# Reading a helical interface: swaps against an ester cyclase

The most distinctive residue of this site is an aspartate on a short loop. It follows a glycine and sits between two helices whose exposed faces mix small alanines with acidic side chains. The target is an ester cyclase from the Terrabacteria group, and the binder is a 91-residue helical minibinder.

Target sequence: MFDKKANIAAQEAFGEAVNTGDLDAFDGLVDPKSVDHDPAPGQQPGPEGYKQFFTEMRTAFPDLHIEVENLVADDDQVAFAYTLTGTHEGPFQGHEATGKSVQVRGLQISRFADGKLTERWGSTDEVGILTQLGVN

Starting binder sequence: DEKKERRKERRKELMELLIIALIIRHEYEDEEISEIVDEIREVIRELIQEIRKDDPDSKDIIFFLMQQLRELLKKLIAAVKREKEEEEKQQ

The predicted pose of the binder on its target:
Amino acid sequence: MFDKKANIAAQEAFGEAVNTGDLDAFDGLVDPKSVDHDPAPGQQPGPEGYKQFFTEMRTAFPDLHIEVENLVADDDQVAFAYTLTGTHEGPFQGHEATGKSVQVRGLQISRFADGKLTERWGSTDEVGILTQLGVN
Amino acid sequence: DEKKERRKERRKELMELLIIALIIRHEYEDEEISEIVDEIREVIRELIQEIRKDDPDSKDIIFFLMQQLRELLKKLIAAVKREKEEEEKQQ
Repeated sequence: MFDKKANIAAQEAFGEAVNTGDLDAFDGLVDPKSVDHDPAPGQQPGPEGYKQFFTEMRTAFPDLHIEVENLVADDDQVAFAYTLTGTHEGPFQGHEATGKSVQVRGLQISRFADGKLTERWGSTDEVGILTQLGVN
Repeated sequence: DEKKERRKERRKELMELLIIALIIRHEYEDEEISEIVDEIREVIRELIQEIRKDDPDSKDIIFFLMQQLRELLKKLIAAVKREKEEEEKQQ
């Protein structure tokens, strides 16, 4: 059913897709019916939601990088803490580029079935981003 | 176009290979295997980035990186084989 090692590998591959900007990879990593329980405003379901979100994030922060700090897993879920970094070079939440760099924490829980992401909970410290950009 | 689809397919194959390598890393918990997989991850990351960049110089860089990937895959296969044989001796 679920292979803990395969789920960890799939989550690591999700991170590589984000860090390289190869967002087409979400088609193989995310179930089409996946549910995000903490969606960005207007986020579509499934892989398209993550493609749109990370396209917008990488437009704002072309050097966006996610570094996993800690990870735990059970039979079907992977939970991890990460550091998100980037330089603000495009529009972000209605704020034009400031040129400032950000470093914030995030936490996610991903549920997997058959090696694909089916559910996700979590948050990135977006208030921290806005504070570091000096726009809130 | 047809070139854009071929590049997309190549990136997909590299990501699938990465997942397999990462599964092997987690399966064996072996220092040599982990080092080889970490190198494979780095080479695949660079390959994906160069394929997406599609600069005039990317063709040569991709060729070099693909050669490195092939050598790393050979090393991984050999290391897995050695680890399997060692585990069988201890049974």

The loop aspartate is the target's Asp22, just after Gly21. Nearby on the target's helices lie Glu12, Glu16 and Asp24, with Ala9, Ala13 and Ala17 among the small residues. The binder meets this surface with its helices 1 and 2.

The structures and binding effects described here, plausible as they are, are computed predictions, not measurements. Each round applies one or more swaps to the parent sequence, the best design so far. Try guessing each result before reading on.

## Round 1: M15I, I19Q and R52E

On helix 1, Met15 lies against the target's Ala13, Ala17 and Ala25, and Ile19 touches Ala13. On helix 2, Arg52 hydrogen-bonds to the backbone of the target's Thr20 and Gly21 and rests on Asp22, though the target's like-charged Arg58 is near.

The triple variant's affinity for the target is estimated to be far lower than that of the parent sequence, which stays. The model gives no reliable placement for the new side chains. One likely contributor is R52E, which puts a negative charge near Asp22, but the three effects cannot be separated.

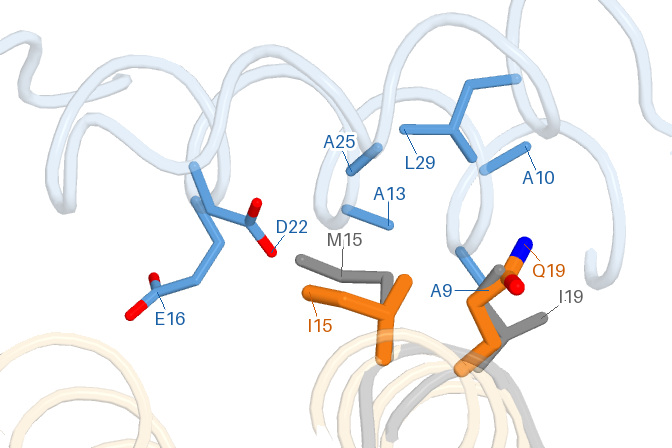
Close-up of M15I and I19Q near the target's Ala13, Glu16 and Leu29, with old side chains gray, new ones orange and target residues blue. In every panel, a dashed line is a polar contact in that particular model; the discussion ignores those that don't recur across predictions.

## Round 2: E35A

Glu35 is on helix 2 and has no steady contact with the target.

When E35A is modeled, the complex with the target is essentially unaffected, so the parent sequence stays. Ala35 makes no steady contact either, which probably explains the quiet result.

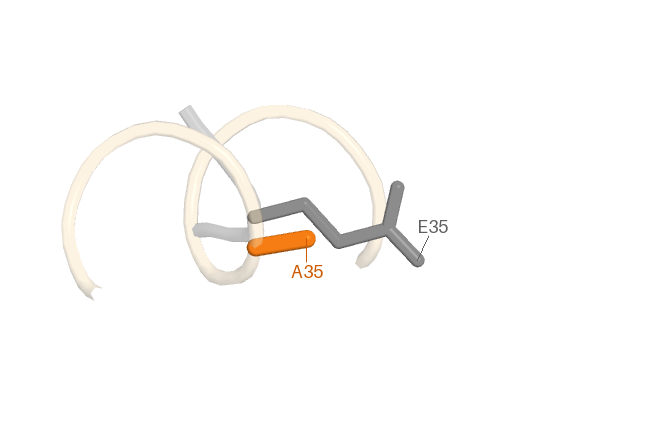
Close-up of E35A, with no target residue near enough to be drawn.

## Round 3: M15I

This swap tests Met15 alone, the helix 1 residue set against the target's Ala13, Ala17 and Ala25.

M15I, placed in the parent sequence, is predicted to shift binding strongly in the unfavorable direction. The parent stays. No dependable pose emerges for Ile15. Isoleucine is shorter and less flexible than methionine, so it may fill the space among the alanines less well.

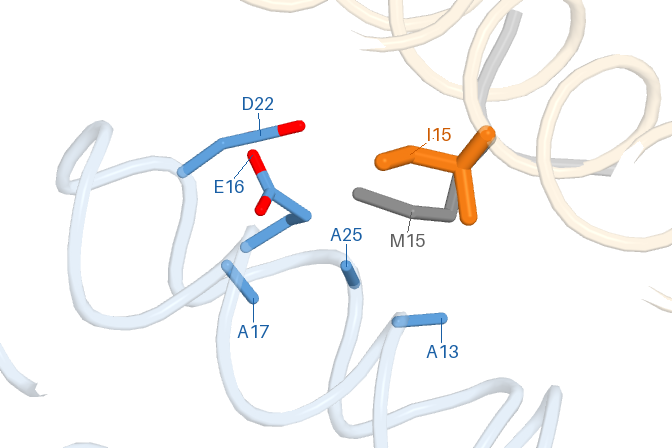
Close-up of M15I with the target's Ala13, Ala17 and Ala25.

## Round 4: R11D

Arg11, on helix 1, forms salt bridges with the target's Asp22 and Asp24 and also packs against Asp22.

With R11D applied, contact with the target should weaken greatly, and the parent sequence is kept. The new contacts cannot be read with confidence. The probable reason is charge: an aspartate here would face two target aspartates and repel them.

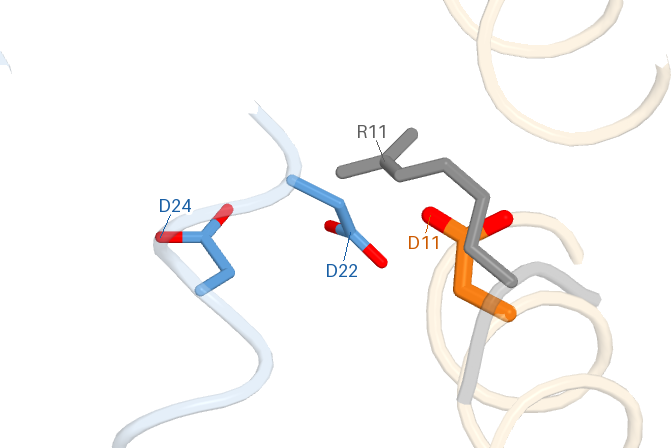
Close-up of R11D with the target's Asp22 and Asp24.

## Round 5: I19W and R52N

Ile19 touches the target's Ala13 from helix 1. Arg52, on helix 2, holds the backbone of Thr20 and Gly21 and lies on Asp22.

The double variant's affinity for the target is estimated to be far lower than the parent's, so nothing is carried forward. Neither new side chain has a trustworthy position. Asparagine lacks arginine's positive charge and reach, which may matter beside Asp22, but the bulky tryptophan could equally be at fault.

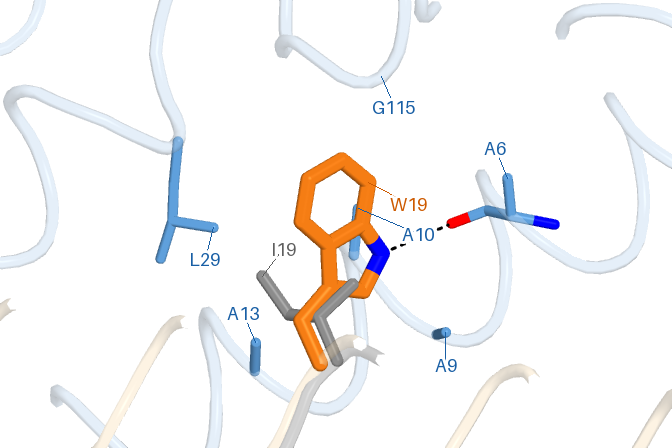
Close-up of I19W with the target's Ala9, Ala13 and Leu29.

## Round 6: M15L and E27L

Met15 again covers the target's Ala13, Ala17 and Ala25. Glu27, further along helix 1, forms a salt bridge with the target's Lys5.

When M15L and E27L are modeled together, the complex is strongly destabilized, and the parent sequence stays. The new contacts are unresolved. Leucine cannot form a salt bridge with Lys5, a plausible part of the loss, though the pair leaves each swap's share unknown.

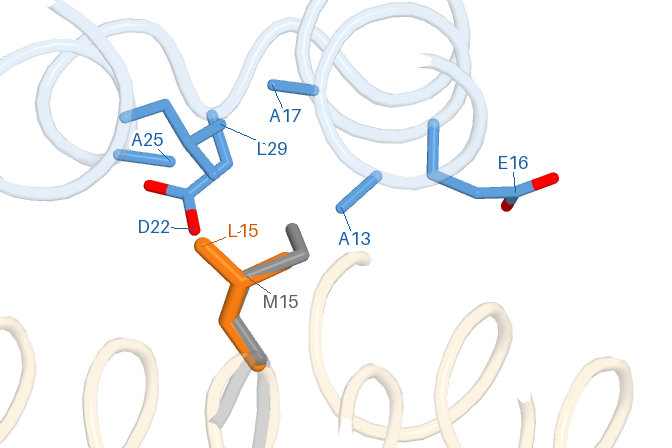
Close-up of M15L with the target's Ala13, Glu16 and Ala17.

## Round 7: K8S

Lys8, on helix 1, lies against the target's Asp24.

K8S, placed in the parent sequence, is predicted to shift binding unfavorably by a wide margin. The parent is retained. Ser8 has no clear modeled position. Serine is short and uncharged, so it probably gives up lysine's attraction to the acidic Asp24.

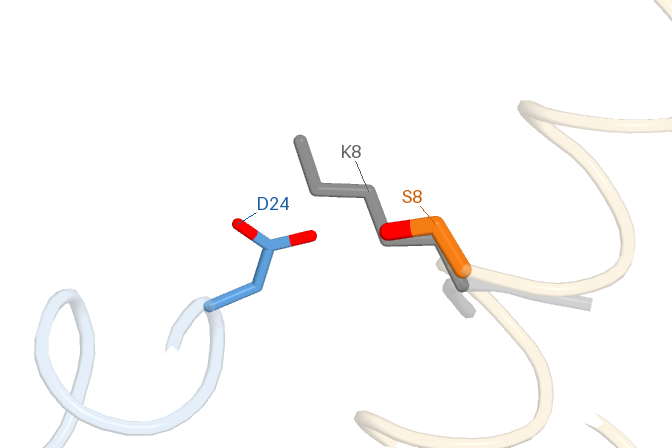
Close-up of K8S with the target's Asp24.

## Round 8: I48F

Ile48, on helix 2, packs against the target's Thr20 and Asp22.

With I48F applied, contact with the target should weaken severely. The parent sequence stays. Where Phe48 would sit is uncertain; its larger, rigid ring may simply not fit the space that isoleucine fills.

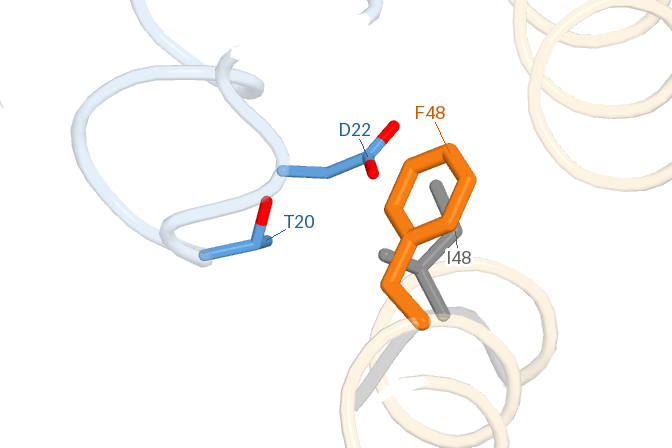
Close-up of I48F with the target's Thr20 and Asp22.

## Round 9: L22D

Leu22, on helix 1, rests against the target's Ala9 and Glu12.

The L22D variant's affinity for the target is estimated to be far lower than that of the parent sequence, which remains in place. The model offers no firm contacts for Asp22 of the binder. The swap probably hurts by trading a greasy side chain for a negative charge beside the target's Glu12.

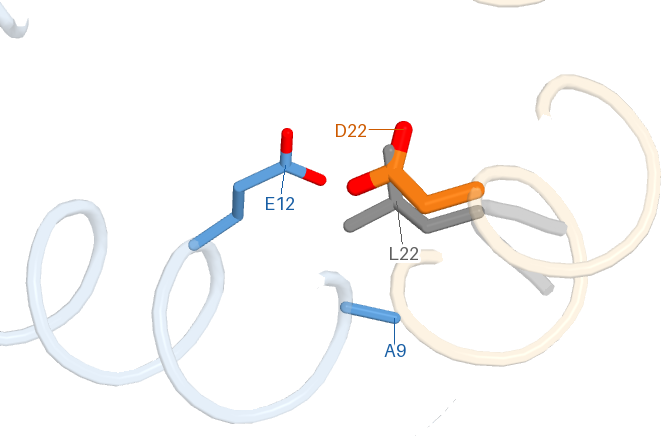
Close-up of L22D with the target's Ala9 and Glu12.

## Round 10: E46N and Q49L

Both positions are on helix 2. Glu46 has no steady target contact, while Gln49 touches the target's Thr20.

When E46N and Q49L are modeled together, the complex is strongly stabilized. This double variant becomes the new parent sequence. Yet Asn46 still makes no steady contact, and Leu49 still touches Thr20. The listed contacts do not explain the gain, and neither swap can claim it alone.

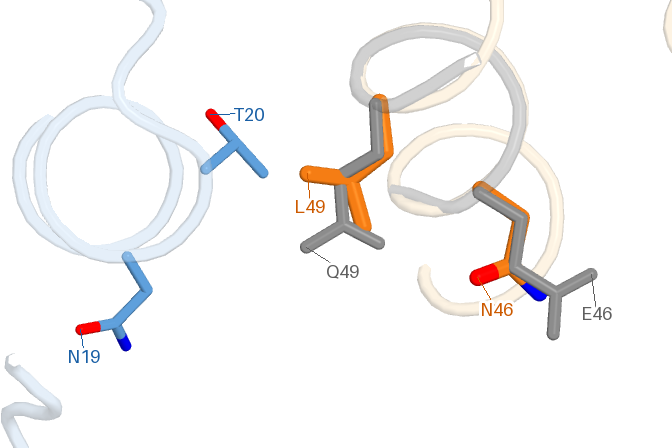
Close-up of E46N and Q49L with the target's Asn19 and Thr20.

## Round 11: R45H

Arg45, on helix 2, holds a salt bridge with the target's Glu16.

R45H, placed in the parent sequence, is predicted to shift binding clearly in its favor, and it is carried forward. His45 hydrogen-bonds to Glu16 and packs against Glu16, Asn19 and Thr20. Met15 gains contact with Glu16, while Arg41 loses its own. The smaller, aromatic histidine perhaps suits this spot by pairing polar contact with closer packing.

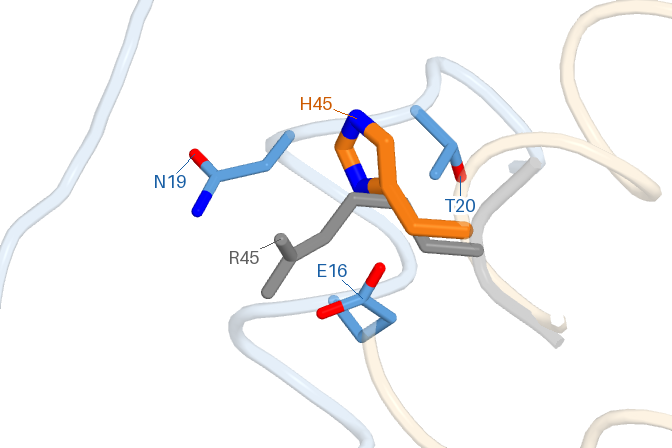
Close-up of R45H with the target's Glu16, Asn19 and Thr20.

## Round 12: R11N and M15Y

Arg11 still bridges to the target's Asp22 and Asp24. Met15 now touches Glu16 as well as Ala13, Ala17 and Ala25.

With both swaps applied, contact with the target should weaken greatly, so the parent sequence stays. Asn11 keeps a hydrogen bond to Asp22, and Tyr15 adds another while losing Ala13. The binder's Lys4 and Lys8 even gain salt bridges, to Asp24 and Asp27. These do not appear to compensate; the loss of Arg11's charge is one likely cost.

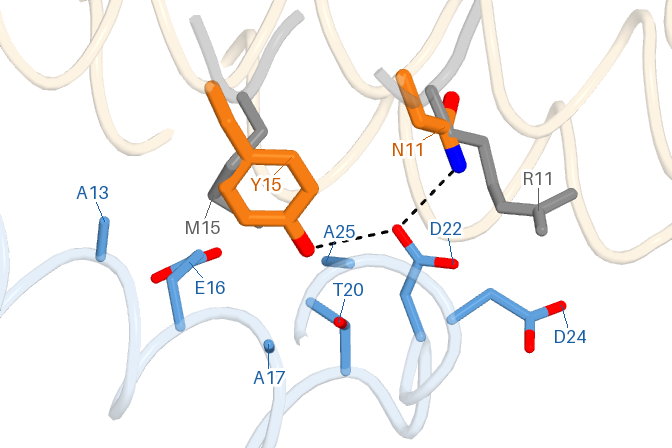
Close-up of R11N and M15Y with the target's Glu16, Asp22 and Asp24.

## Round 13: L18F

Leu18, on helix 1, packs against the target's Glu16.

The L18F variant's affinity for the target is estimated to be lower than the parent's, a plain loss rather than a large one. The parent sequence stays. Phe18 touches the same Glu16, so the contacts do not account for the drop, though the ring's extra bulk may strain the fit.

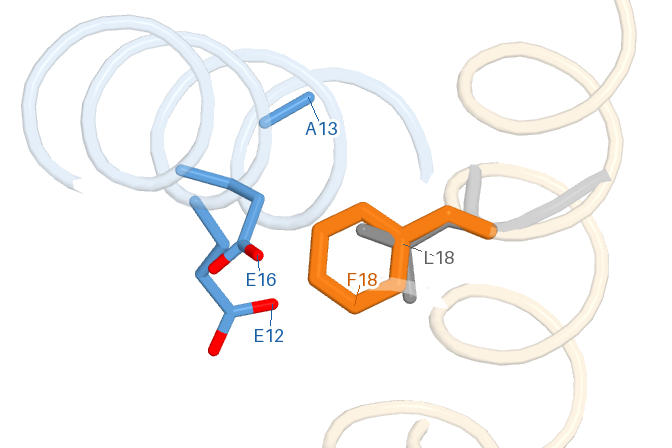
Close-up of L18F with the target's Glu12, Ala13 and Glu16.

## Round 14: I19M, L22V and R41K

On helix 1, Ile19 touches the target's Ala13, and Leu22 touches Ala9 and Glu12. On helix 2, Arg41 only grazes Glu16.

When the three swaps are modeled together, the complex is clearly stabilized, and all three join the parent sequence. Met19 reaches Ala9, Ala10, Ala13 and Leu29; Val22 keeps its neighbors; Lys41 forms a salt bridge with Glu12. His26 loses its hydrogen bond to Glu12. Methionine's length probably helps it touch more of the surface, but the credit belongs to the trio.

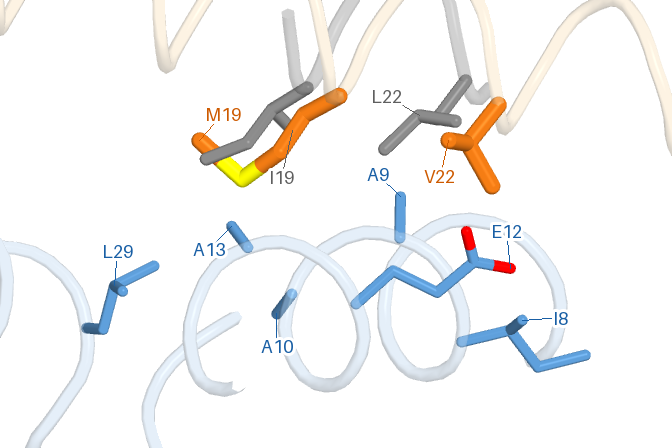
Close-up of I19M and L22V with the target's Ala9, Ala13 and Leu29.

## Round 15: M19I, L49F and R52Q

Met19 spans the target's Ala9, Ala10, Ala13 and Leu29. Leu49 touches Thr20, and Arg52 still holds the backbone of Thr20 and Gly21 and packs on both Gly21 and Asp22.

The three swaps, placed in the parent sequence, are predicted to shift binding very unfavorably. The parent stays. Ile19 keeps only Ala9 and Ala13, Phe49 has no steady contact, and Gln52 no longer touches Gly21. Glutamine also lacks arginine's charge, a likely handicap near Asp22, but the blame is shared.

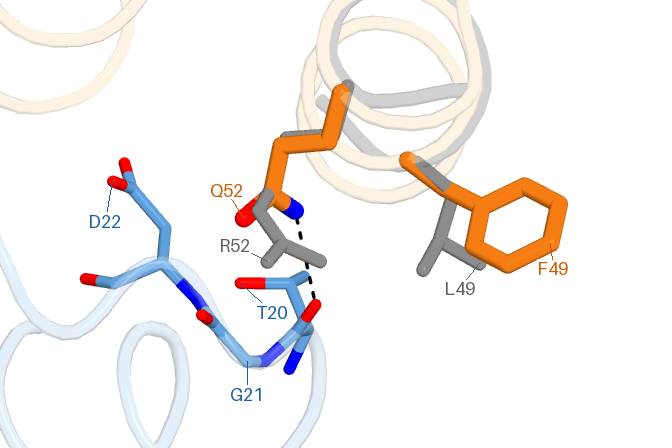
Close-up of L49F and R52Q with the target's Thr20, Gly21 and Asp22.

## Round 16: M19F and L49F

Met19 and Leu49 start from the same contacts as in the previous round.

With M19F and L49F applied, contact with the target should weaken greatly, and the parent sequence is kept. Phe19 touches Ala6, Ala9 and Ala10 but loses Ala13 and Leu29. Phe49 again lacks steady contact, and the binder's Ile23 lets go of Lys5, Ala6 and Ala9. Rigid rings may fit poorly here, though the pair hides which matters more.

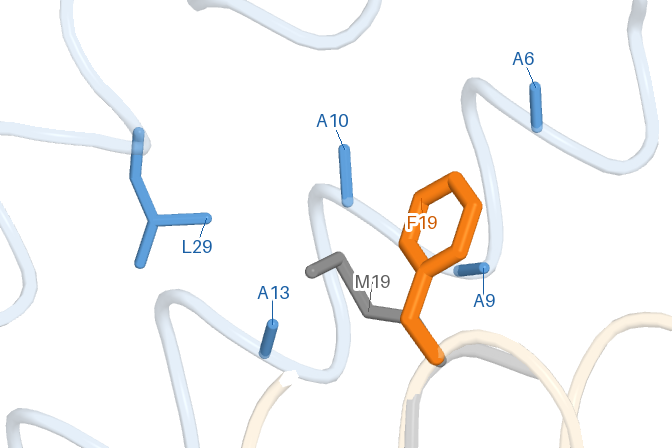
Close-up of M19F with the target's Ala9, Ala13 and Leu29.

## Round 17: L18M, M19F and K41R

Leu18 now packs against the target's Ala13 and Glu16, Met19 covers its four neighbors, and Lys41 bridges to Glu12.

The triple variant's affinity for the target is estimated to be far lower than that of the parent sequence, which stays. Met18 keeps Leu18's contacts, but Phe19 again loses Ala13 and Leu29, and Arg41 scarcely meets Glu12. Met15 and Ile23 also lose contacts. The bulk of Phe19 may disturb the packing, but no single swap is isolated.

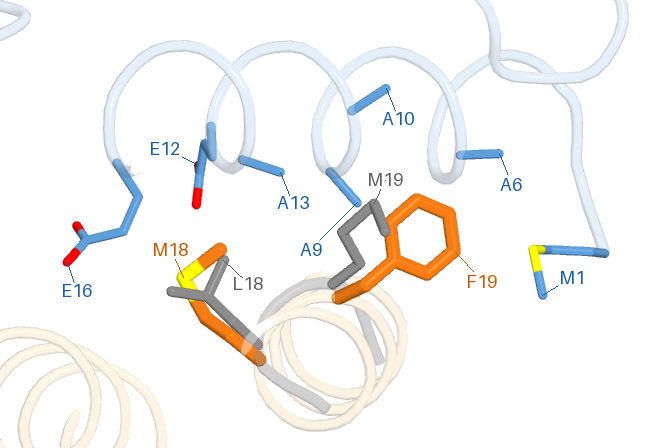
Close-up of L18M and M19F with the target's Ala9, Ala13 and Glu16.

## The final design

The best design overall is the parent sequence from round 14. It carries I19M, L22V, R41K, R45H, E46N and Q49L, and its predicted binding is far stronger than the starting design's.

Final binder sequence: DEKKERRKERRKELMELLMIAVIIRHEYEDEEISEIVDEIKEVIHNLILEIRKDDPDSKDIIFFLMQQLRELLKKLIAAVKREKEEEEKQQ

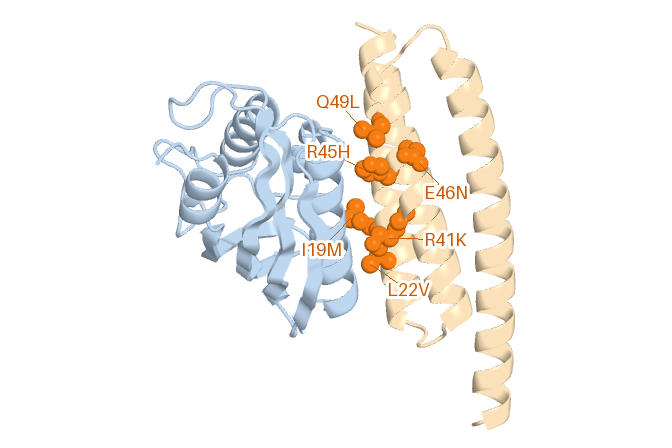
The whole final complex, with the target pale blue, the binder pale orange and the changed side chains shown as orange spheres.

## What this target wants from a binder

The predictions favor positive charge facing the acidic end of the site. Lys8 and Arg11 meet Asp24 and Asp22, and removing the first or reversing the second is costly on its own. Arg52 also looks worth keeping: glutamate, asparagine and glutamine all appear in losing combinations, though never alone.

Along the alanine-rich helix, the predictions favor fitted, nonpolar side chains. Met15 is the clearest case, since isoleucine fails there by itself. Leucine is preferred to phenylalanine at 18, and isoleucine to phenylalanine at 48. Position 22 accepts valine within a winning trio but not aspartate. Methionine at 19 belongs to that same trio, and every later replacement of it loses in company.

Near Glu16, histidine at 45 is favored on its own evidence. Lys41 facing Glu12 and Leu49 against Thr20 are promising, but each arrived with other swaps.

What to avoid, then, is negative charge facing the target's acids, and bulky rings in places that a slimmer side chain already fills. Contact lists deserve caution too: round 12 gains salt bridges and is still predicted to lose, while round 10 improves greatly with almost no visible change.